# Mutating an antibody Fv against ApaG

The target was the protein ApaG from Methylorubrum populi: MYKAETRGITVTVEPRFVEEESSPGESRYFFAYTVEIVNNGSEQVQLRSRHWRIIDGRGACQEVRGAGVVGKQPVLEPGESFSYTSGCPLTTPDGLMAGSYTMSTVGGESFEAEIPAFSLDSPHLRRVVH

The starting antibody Fv was: VH: QVQLQESGPGLVKPSETLSLTCTVSGFSISNYYLHWVRQAPGKGLEWLGVIQAGGFSGYNTPFTSRLTISVDTSKNQFSLKLSSVTAADTAVYYCARERFHAFGHWGQGTLVTVSS VL: EIVLTQSPDFQSVTPKEKVTITCRASQSVASNLHWYQQKPDQSPKLLIKHAAFRHSGIPSRFSGSGSGTDFTLTINSLEAEDAATYYCQQANDLSSTFGQGTKLEIK

Predicted structure:
Amino acid sequence: MYKAETRGITVTVEPRFVEEESSPGESRYFFAYTVEIVNNGSEQVQLRSRHWRIIDGRGACQEVRGAGVVGKQPVLEPGESFSYTSGCPLTTPDGLMAGSYTMSTVGGESFEAEIPAFSLDSPHLRRVVH
Amino acid sequence: QVQLQESGPGLVKPSETLSLTCTVSGFSISNYYLHWVRQAPGKGLEWLGVIQAGGFSGYNTPFTSRLTISVDTSKNQFSLKLSSVTAADTAVYYCARERFHAFGHWGQGTLVTVSS
Amino acid sequence: EIVLTQSPDFQSVTPKEKVTITCRASQSVASNLHWYQQKPDQSPKLLIKHAAFRHSGIPSRFSGSGSGTDFTLTINSLEAEDAATYYCQQANDLSSTFGQGTKLEIK
Repeated sequence: MYKAETRGITVTVEPRFVEEESSPGESRYFFAYTVEIVNNGSEQVQLRSRHWRIIDGRGACQEVRGAGVVGKQPVLEPGESFSYTSGCPLTTPDGLMAGSYTMSTVGGESFEAEIPAFSLDSPHLRRVVH
Repeated sequence: QVQLQESGPGLVKPSETLSLTCTVSGFSISNYYLHWVRQAPGKGLEWLGVIQAGGFSGYNTPFTSRLTISVDTSKNQFSLKLSSVTAADTAVYYCARERFHAFGHWGQGTLVTVSS
Repeated sequence: EIVLTQSPDFQSVTPKEKVTITCRASQSVASNLHWYQQKPDQSPKLLIKHAAFRHSGIPSRFSGSGSGTDFTLTINSLEAEDAATYYCQQANDLSSTFGQGTKLEIK
């Protein structure tokens, strides 16, 4: 369970490895992550876009940007929440994700809600100790 | 045993409303994103829209004024209504189930012809 | 709107040959790019998801590669049953889009 808060917006992430979507013998590792976004603040916000940084087990970094999440730009009143599940394909058995959501307020201000950094872990990880 | 099956009239008159239903089995409609895709004769695939049970729907921009997608969880069905049709809306219509952005299961498709 | 452009539109191919189909996106779709096969009078069938992940039950002669804007579907040893039209699809934004299709025929 990973959690971050920005201006009353609480982002919680729960990652898991998805064996049935993976082929470790071909270096294909698929992770799902479930995100819950709760508006614990006092004003309505709308999620406009997402920005992810993804670091694989070799240290290679990929950035993902896009409008909305899962085809939506949810509007959250105070006390409301939105949850979704999406996936992250890697060619390594482990990795790291972090990022932000661009949120807008009724008054037209925008701000970045932090997504907590979280690890992607699979049972296929091997380590070399020197 | 995941299955999707389109049903509805094969012929619709111009200016009327095209109405289709997708009946699903082997899974709960409440747990997935569900899509409509069409294909005009001899042409490519065109995404129409998506629905999630519990209220979110999203439509391809050209269709926002004419298209409604709805769900009936008690019947394990979702539906498409396309108003004010023309000959350009003649196509095979498919329903599909998404998992992680890819469409892994499709109905067999139903041809709808718009003709006087 | 993200436009996907496939190449070639049509290819006549010989069994056992290696076949390569490309898909170019007008802007980055990261790895959110998927490939489908469609035979005449049939529904599309998912082959490759997330650029390079083979869908369950798909033969190993099919592979995908690429990220960002440039993607490739490869059939390493073509079989007669692979004669079909192939489509790429992106789902990185609010709307999904498909490429225009690539038709493969057997010589």

Residues are numbered sequentially along each chain. None of these binders was made or assayed, so all structures and binding outcomes are predictions.

The site spanned ApaG strands carrying F30, V64, S86 and P89, a helical acidic pair at E20 and E21, and loops around R28 and K72. Each step was compared with the current lead, initially the starting Fv.

## Step 1: heavy-chain Y33→T and light-chain N92→W

Together, Y33→T and N92→W worsened predicted binding. In CDR-H1, the smaller threonine lost tyrosine's packing on target V70. In CDR-L3, tryptophan lay against target V64 and R65 but gave up asparagine's side-chain hydrogen bond to R50. Either loss could have mattered, and neither mutation was kept.

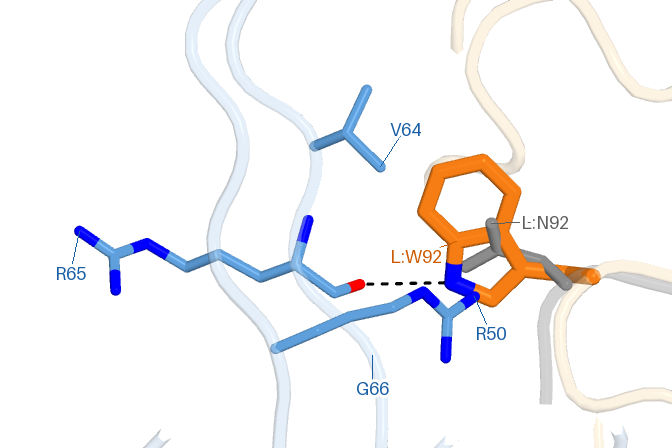
Light-chain N92→W, with the old side chain gray, the new one orange, and target R50, V64, R65 and G66 blue. The close-ups each come from a single predicted structure, whose polar contacts are dashed; the discussion ignores those that don't recur across predictions.

## Step 2: light-chain A30→L and L94→I

The verdict on A30→L with L94→I was far poorer predicted binding. A30 in CDR-L1 had touched target V64, while L94 in CDR-L3 had nestled against target A67, G71, K72 and Q73. The variant could not be placed reliably, leaving the cause unclear.

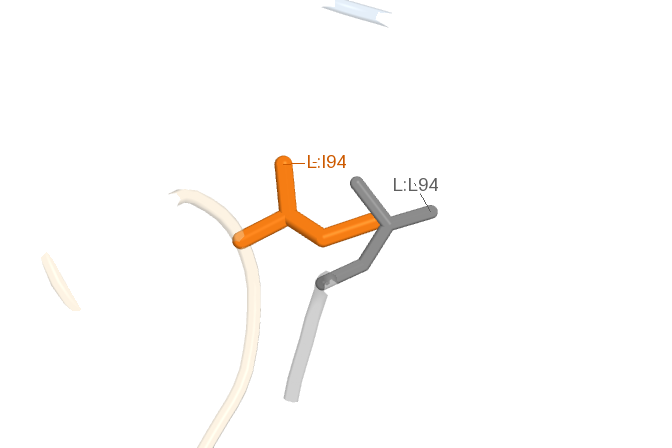
Light-chain L94→I, with the old binder laid onto the new pose and no target residue near enough to draw.

## Step 3: light-chain S31→K

Predicted affinity after S31→K stood far below that of the current lead. This CDR-L1 serine had only grazed target Q62 and P89, yet lysine left no dependable binding pose. A long, charged side chain may not have fitted there.

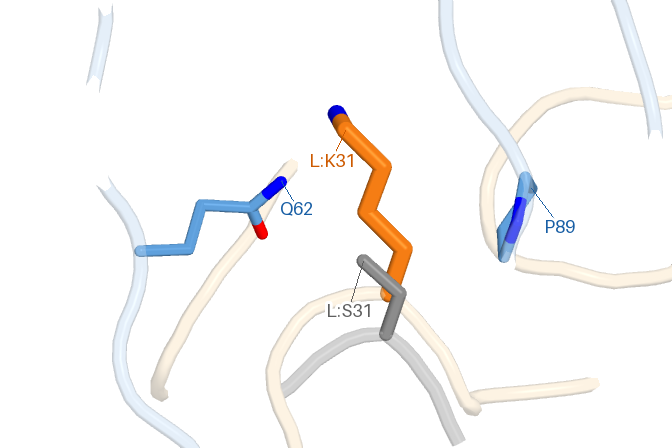
Light-chain S31→K beside target Q62 and P89.

## Step 4: light-chain S31→I

With S31→I, the binder was expected to fall far short of the current lead. Serine's faint contact with target Q62 and P89 again gave way to an uncertain pose. Since charged and hydrophobic replacements both fared badly, size was a plausible shared problem.

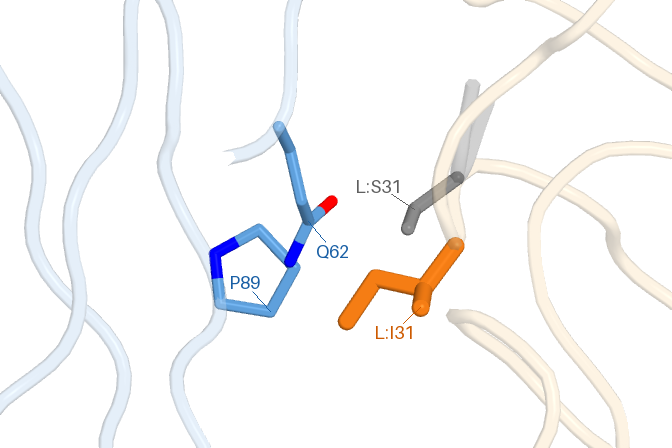
Light-chain S31→I beside target Q62 and P89.

## Step 5: light-chain F53→L and N92→Q

For F53→L with N92→Q, the prediction was sharply reduced binding. The F53 ring in CDR-L2 had covered target R28, Y29, F30 and P89, whereas leucine reached only R28. Glutamine lost asparagine's hydrogen bonds to target R50 and R65, and the pose shifted. Both changes may have contributed.

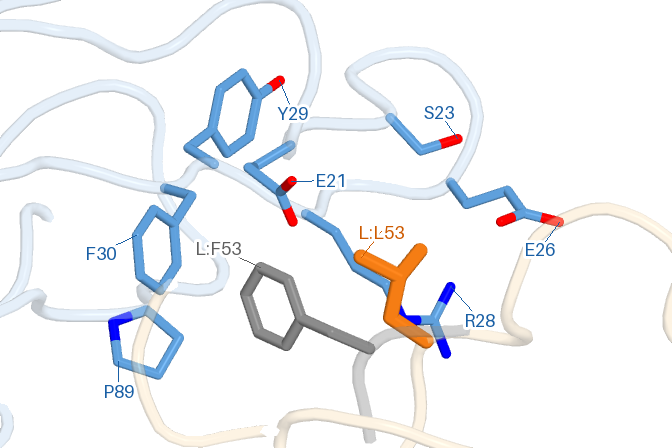
Light-chain F53→L among target residues including R28, Y29, F30 and P89.

## Step 6: heavy-chain Y33→E and light-chain K49→Y

What followed Y33→E and K49→Y was a large impairment of modelled binding. Y33 had rested on target V70, and the framework residue K49 had formed a salt bridge with target E21, which neutral tyrosine cannot make. No trustworthy pose emerged, and this step alone could not separate the mutations.

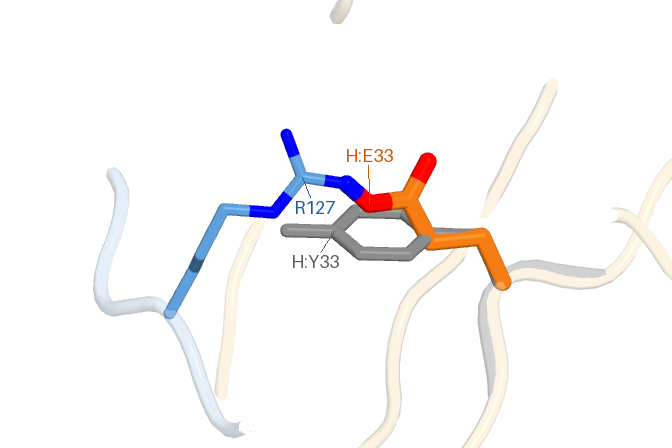
Heavy-chain Y33→E near target R127, with the old binder laid onto the new pose.

## Step 7: light-chain N92→F

N92→F improved predicted binding. Phenylalanine kept the backbone hydrogen bond to target R50 and exchanged asparagine's other hydrogen bonds for packing along target V64, R65 and G66. Covering that strand with a flat, nonpolar ring apparently repaid the loss. This variant became the current lead.

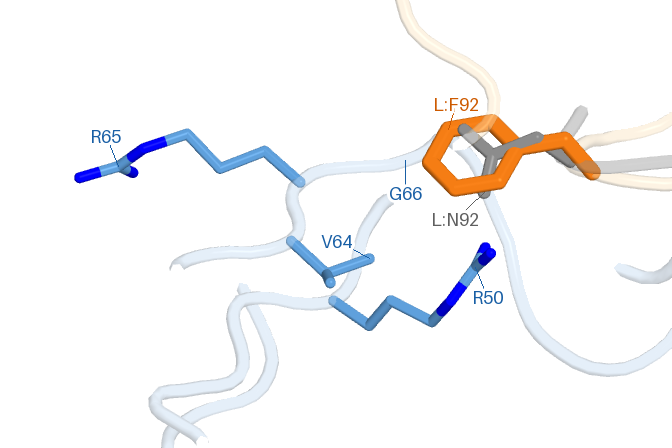
Light-chain N92→F with target R50, V64, R65 and G66.

## Step 8: light-chain H50→R

The result for H50→R was much poorer computed binding. This CDR-L2 histidine had sat against target F30 and P89. Arginine retained F30 but left P89, forming a salt bridge and hydrogen bond with target E21, while heavy-chain F100 lost its E21 contact. A compact ring probably suited this patch better than added charge.

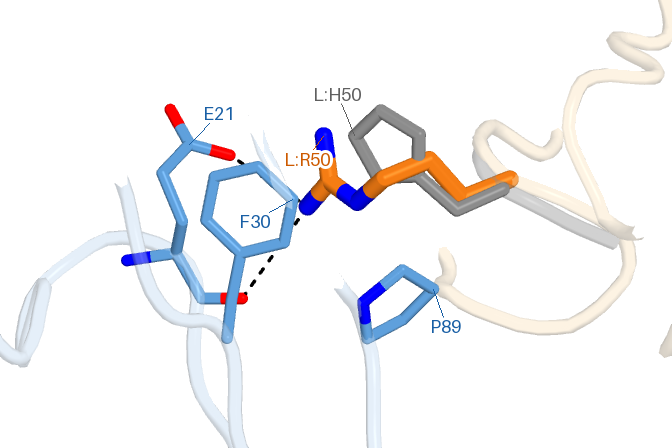
Light-chain H50→R with target E21, F30 and P89.

## Step 9: light-chain L94→Y

Modelled affinity after L94→Y fell below that of the current lead. Tyrosine touched target V70 and G71 but lost leucine's contacts with A67, K72 and Q73. The hydrogen bond from heavy-chain H101 to target S86 also disappeared, suggesting that the larger side chain disturbed the surrounding fit.

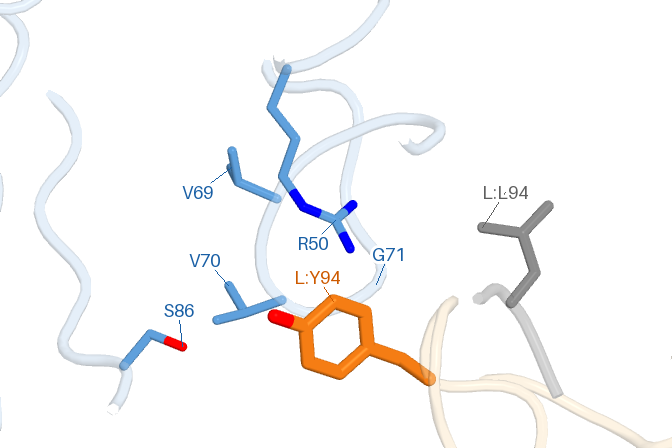
Light-chain L94→Y with target R50, V69, V70, G71 and S86.

## Step 10: heavy-chain F100→I

Carrying F100→I, the binder was predicted to trail the current lead badly. This CDR-H3 ring had pressed against target E21, F30, A32 and S86. Isoleucine gave no reliable pose, perhaps because a shorter, branched side chain could not span that surface despite being hydrophobic.

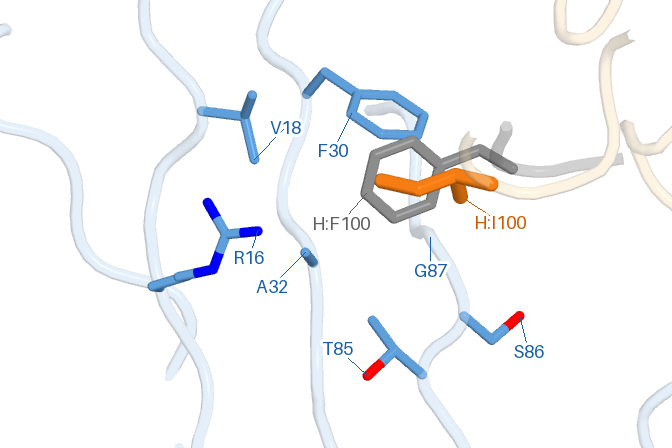
Heavy-chain F100→I among target residues including F30, A32 and S86.

## Step 11: light-chain A52→Q

The computed call on A52→Q was greatly reduced binding. This CDR-L2 position kept its backbone hydrogen bond to target R28, so its own contacts did not explain the drop. The cost may have been indirect: light-chain H50 lost target P89, and light-chain R54 lost its salt bridge to target E26.

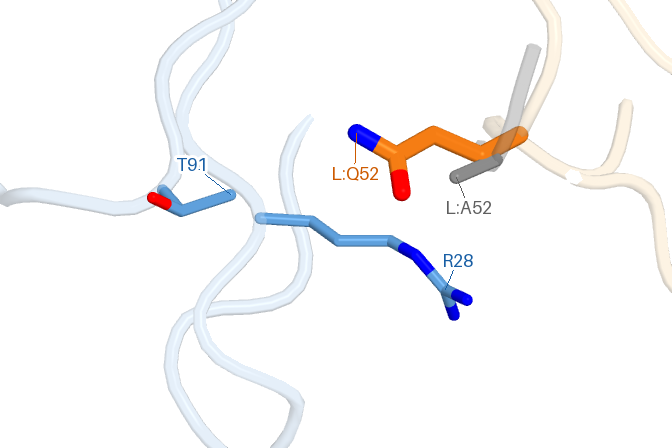
Light-chain A52→Q beside target R28 and T91.

## Step 12: heavy-chain F100→Y and light-chain F92→N

Combining F100→Y with F92→N had no appreciable net effect on predicted binding. Tyrosine preserved the ring's packing and added a hydrogen bond to target R16, while asparagine traded strand packing for its original hydrogen bonds. Since this reversed step 7, tyrosine probably made up the difference. The current lead was retained.

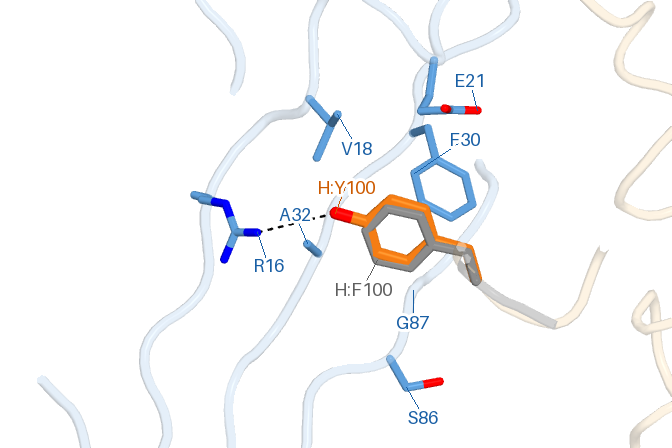
Heavy-chain F100→Y among target residues including R16, E21, F30 and S86.

## Step 13: heavy-chain R99→I

R99→I severely worsened predicted binding. This CDR-H3 arginine had formed salt bridges with target E20 and E21, despite lying near the positive target R16. With isoleucine the pose became uncertain, suggesting that pairing with the acidic helix outweighed any repulsion.

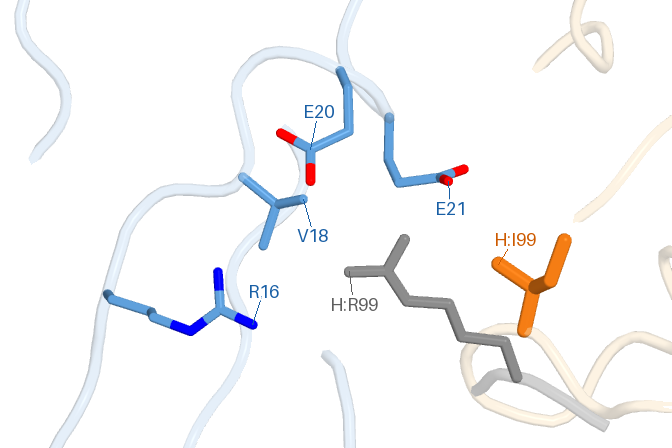
Heavy-chain R99→I with target R16, V18, E20 and E21.

## Step 14: light-chain A30→L

The bottom line on A30→L alone was far poorer predicted binding. Alanine had touched just target V64, and leucine also reached I54 and Q62. However, the pose shifted, separating heavy-chain Y33 from target V70 and heavy-chain F56 from target K72. The extra bulk seemingly gained local contact at the expense of the wider fit.

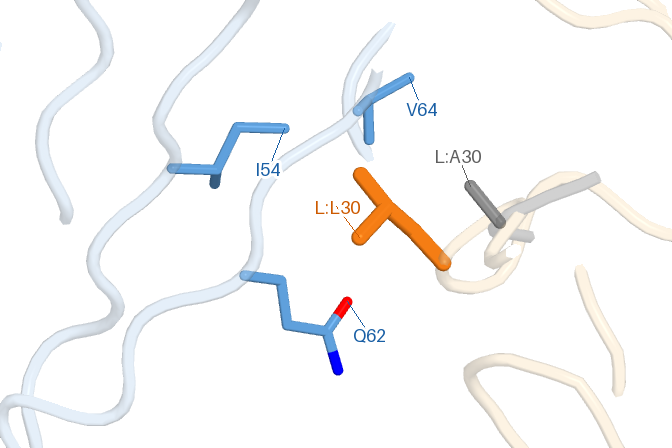
Light-chain A30→L with target I54, Q62 and V64.

## Step 15: heavy-chain Y33→E and light-chain F92→N

Predicted affinity after Y33→E and F92→N stood slightly above that of the current lead. Glutamate maintained contact with target V70 and added a salt bridge to target K72, while asparagine recovered its hydrogen bonds to target R50 and R65. Both mutations were carried forward.

This variant differed from the start only by Y33→E, so complementing the target's lysine probably helped. It also pointed to light-chain K49→Y as the likely liability in step 6.

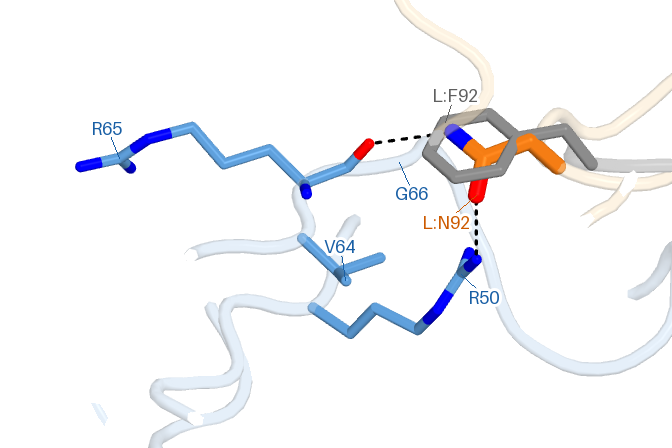
Light-chain F92→N with target R50, V64, R65 and G66.

## Step 16: light-chain A52→L

With A52→L, the binder was expected to slightly outbind the current lead. Leucine kept the backbone hydrogen bond to target R28 and added packing against it, while light-chain S31 gained a hydrogen bond to target Q62. Nonpolar leucine may have suited arginine's hydrocarbon stem better than polar glutamine had. The mutation was kept.

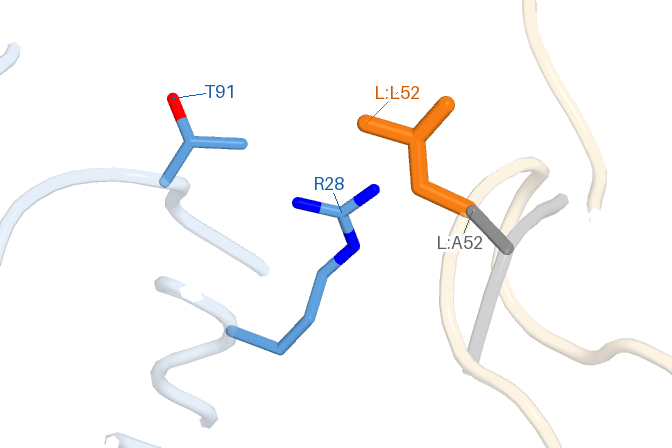
Light-chain A52→L beside target R28 and T91.

## The resulting design

The best design carried heavy-chain Y33→E and light-chain A52→L. It had a confidently modelled interface and was predicted to bind far better than the start.

Its sequence was: VH: QVQLQESGPGLVKPSETLSLTCTVSGFSISNYELHWVRQAPGKGLEWLGVIQAGGFSGYNTPFTSRLTISVDTSKNQFSLKLSSVTAADTAVYYCARERFHAFGHWGQGTLVTVSS VL: EIVLTQSPDFQSVTPKEKVTITCRASQSVASNLHWYQQKPDQSPKLLIKHALFRHSGIPSRFSGSGSGTDFTLTINSLEAEDAATYYCQQANDLSSTFGQGTKLEIK

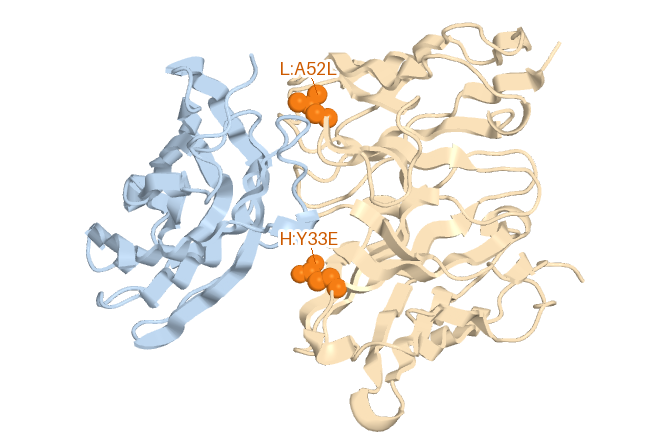
The whole final complex, with ApaG pale blue, the binder pale orange, and side chains that differ from the start as orange spheres.

## What the predictions favored against ApaG

Around target F30, the predictions favored rings at heavy-chain 100 (phenylalanine or tyrosine), light-chain H50 and probably light-chain F53. Positive side chains met the target's acids, with heavy-chain R99 facing E20 and E21, light-chain K49 facing E21, and light-chain R54 facing E26. Glutamate was favored at heavy-chain 33, although its salt bridge to target K72 was not among the final model's contacts.

On the light chain, leucine suited positions 52 and 94. Position 92 accepted hydrogen-bonding asparagine, but phenylalanine was preferred when the two were compared alone.

The predictions argued against enlarging light-chain A30 or S31, placing glutamine at light-chain 52, replacing the rings around target F30 with nonaromatic side chains, or removing the positive partners of the acidic helix. A new local contact tended not to pay when it displaced established ones.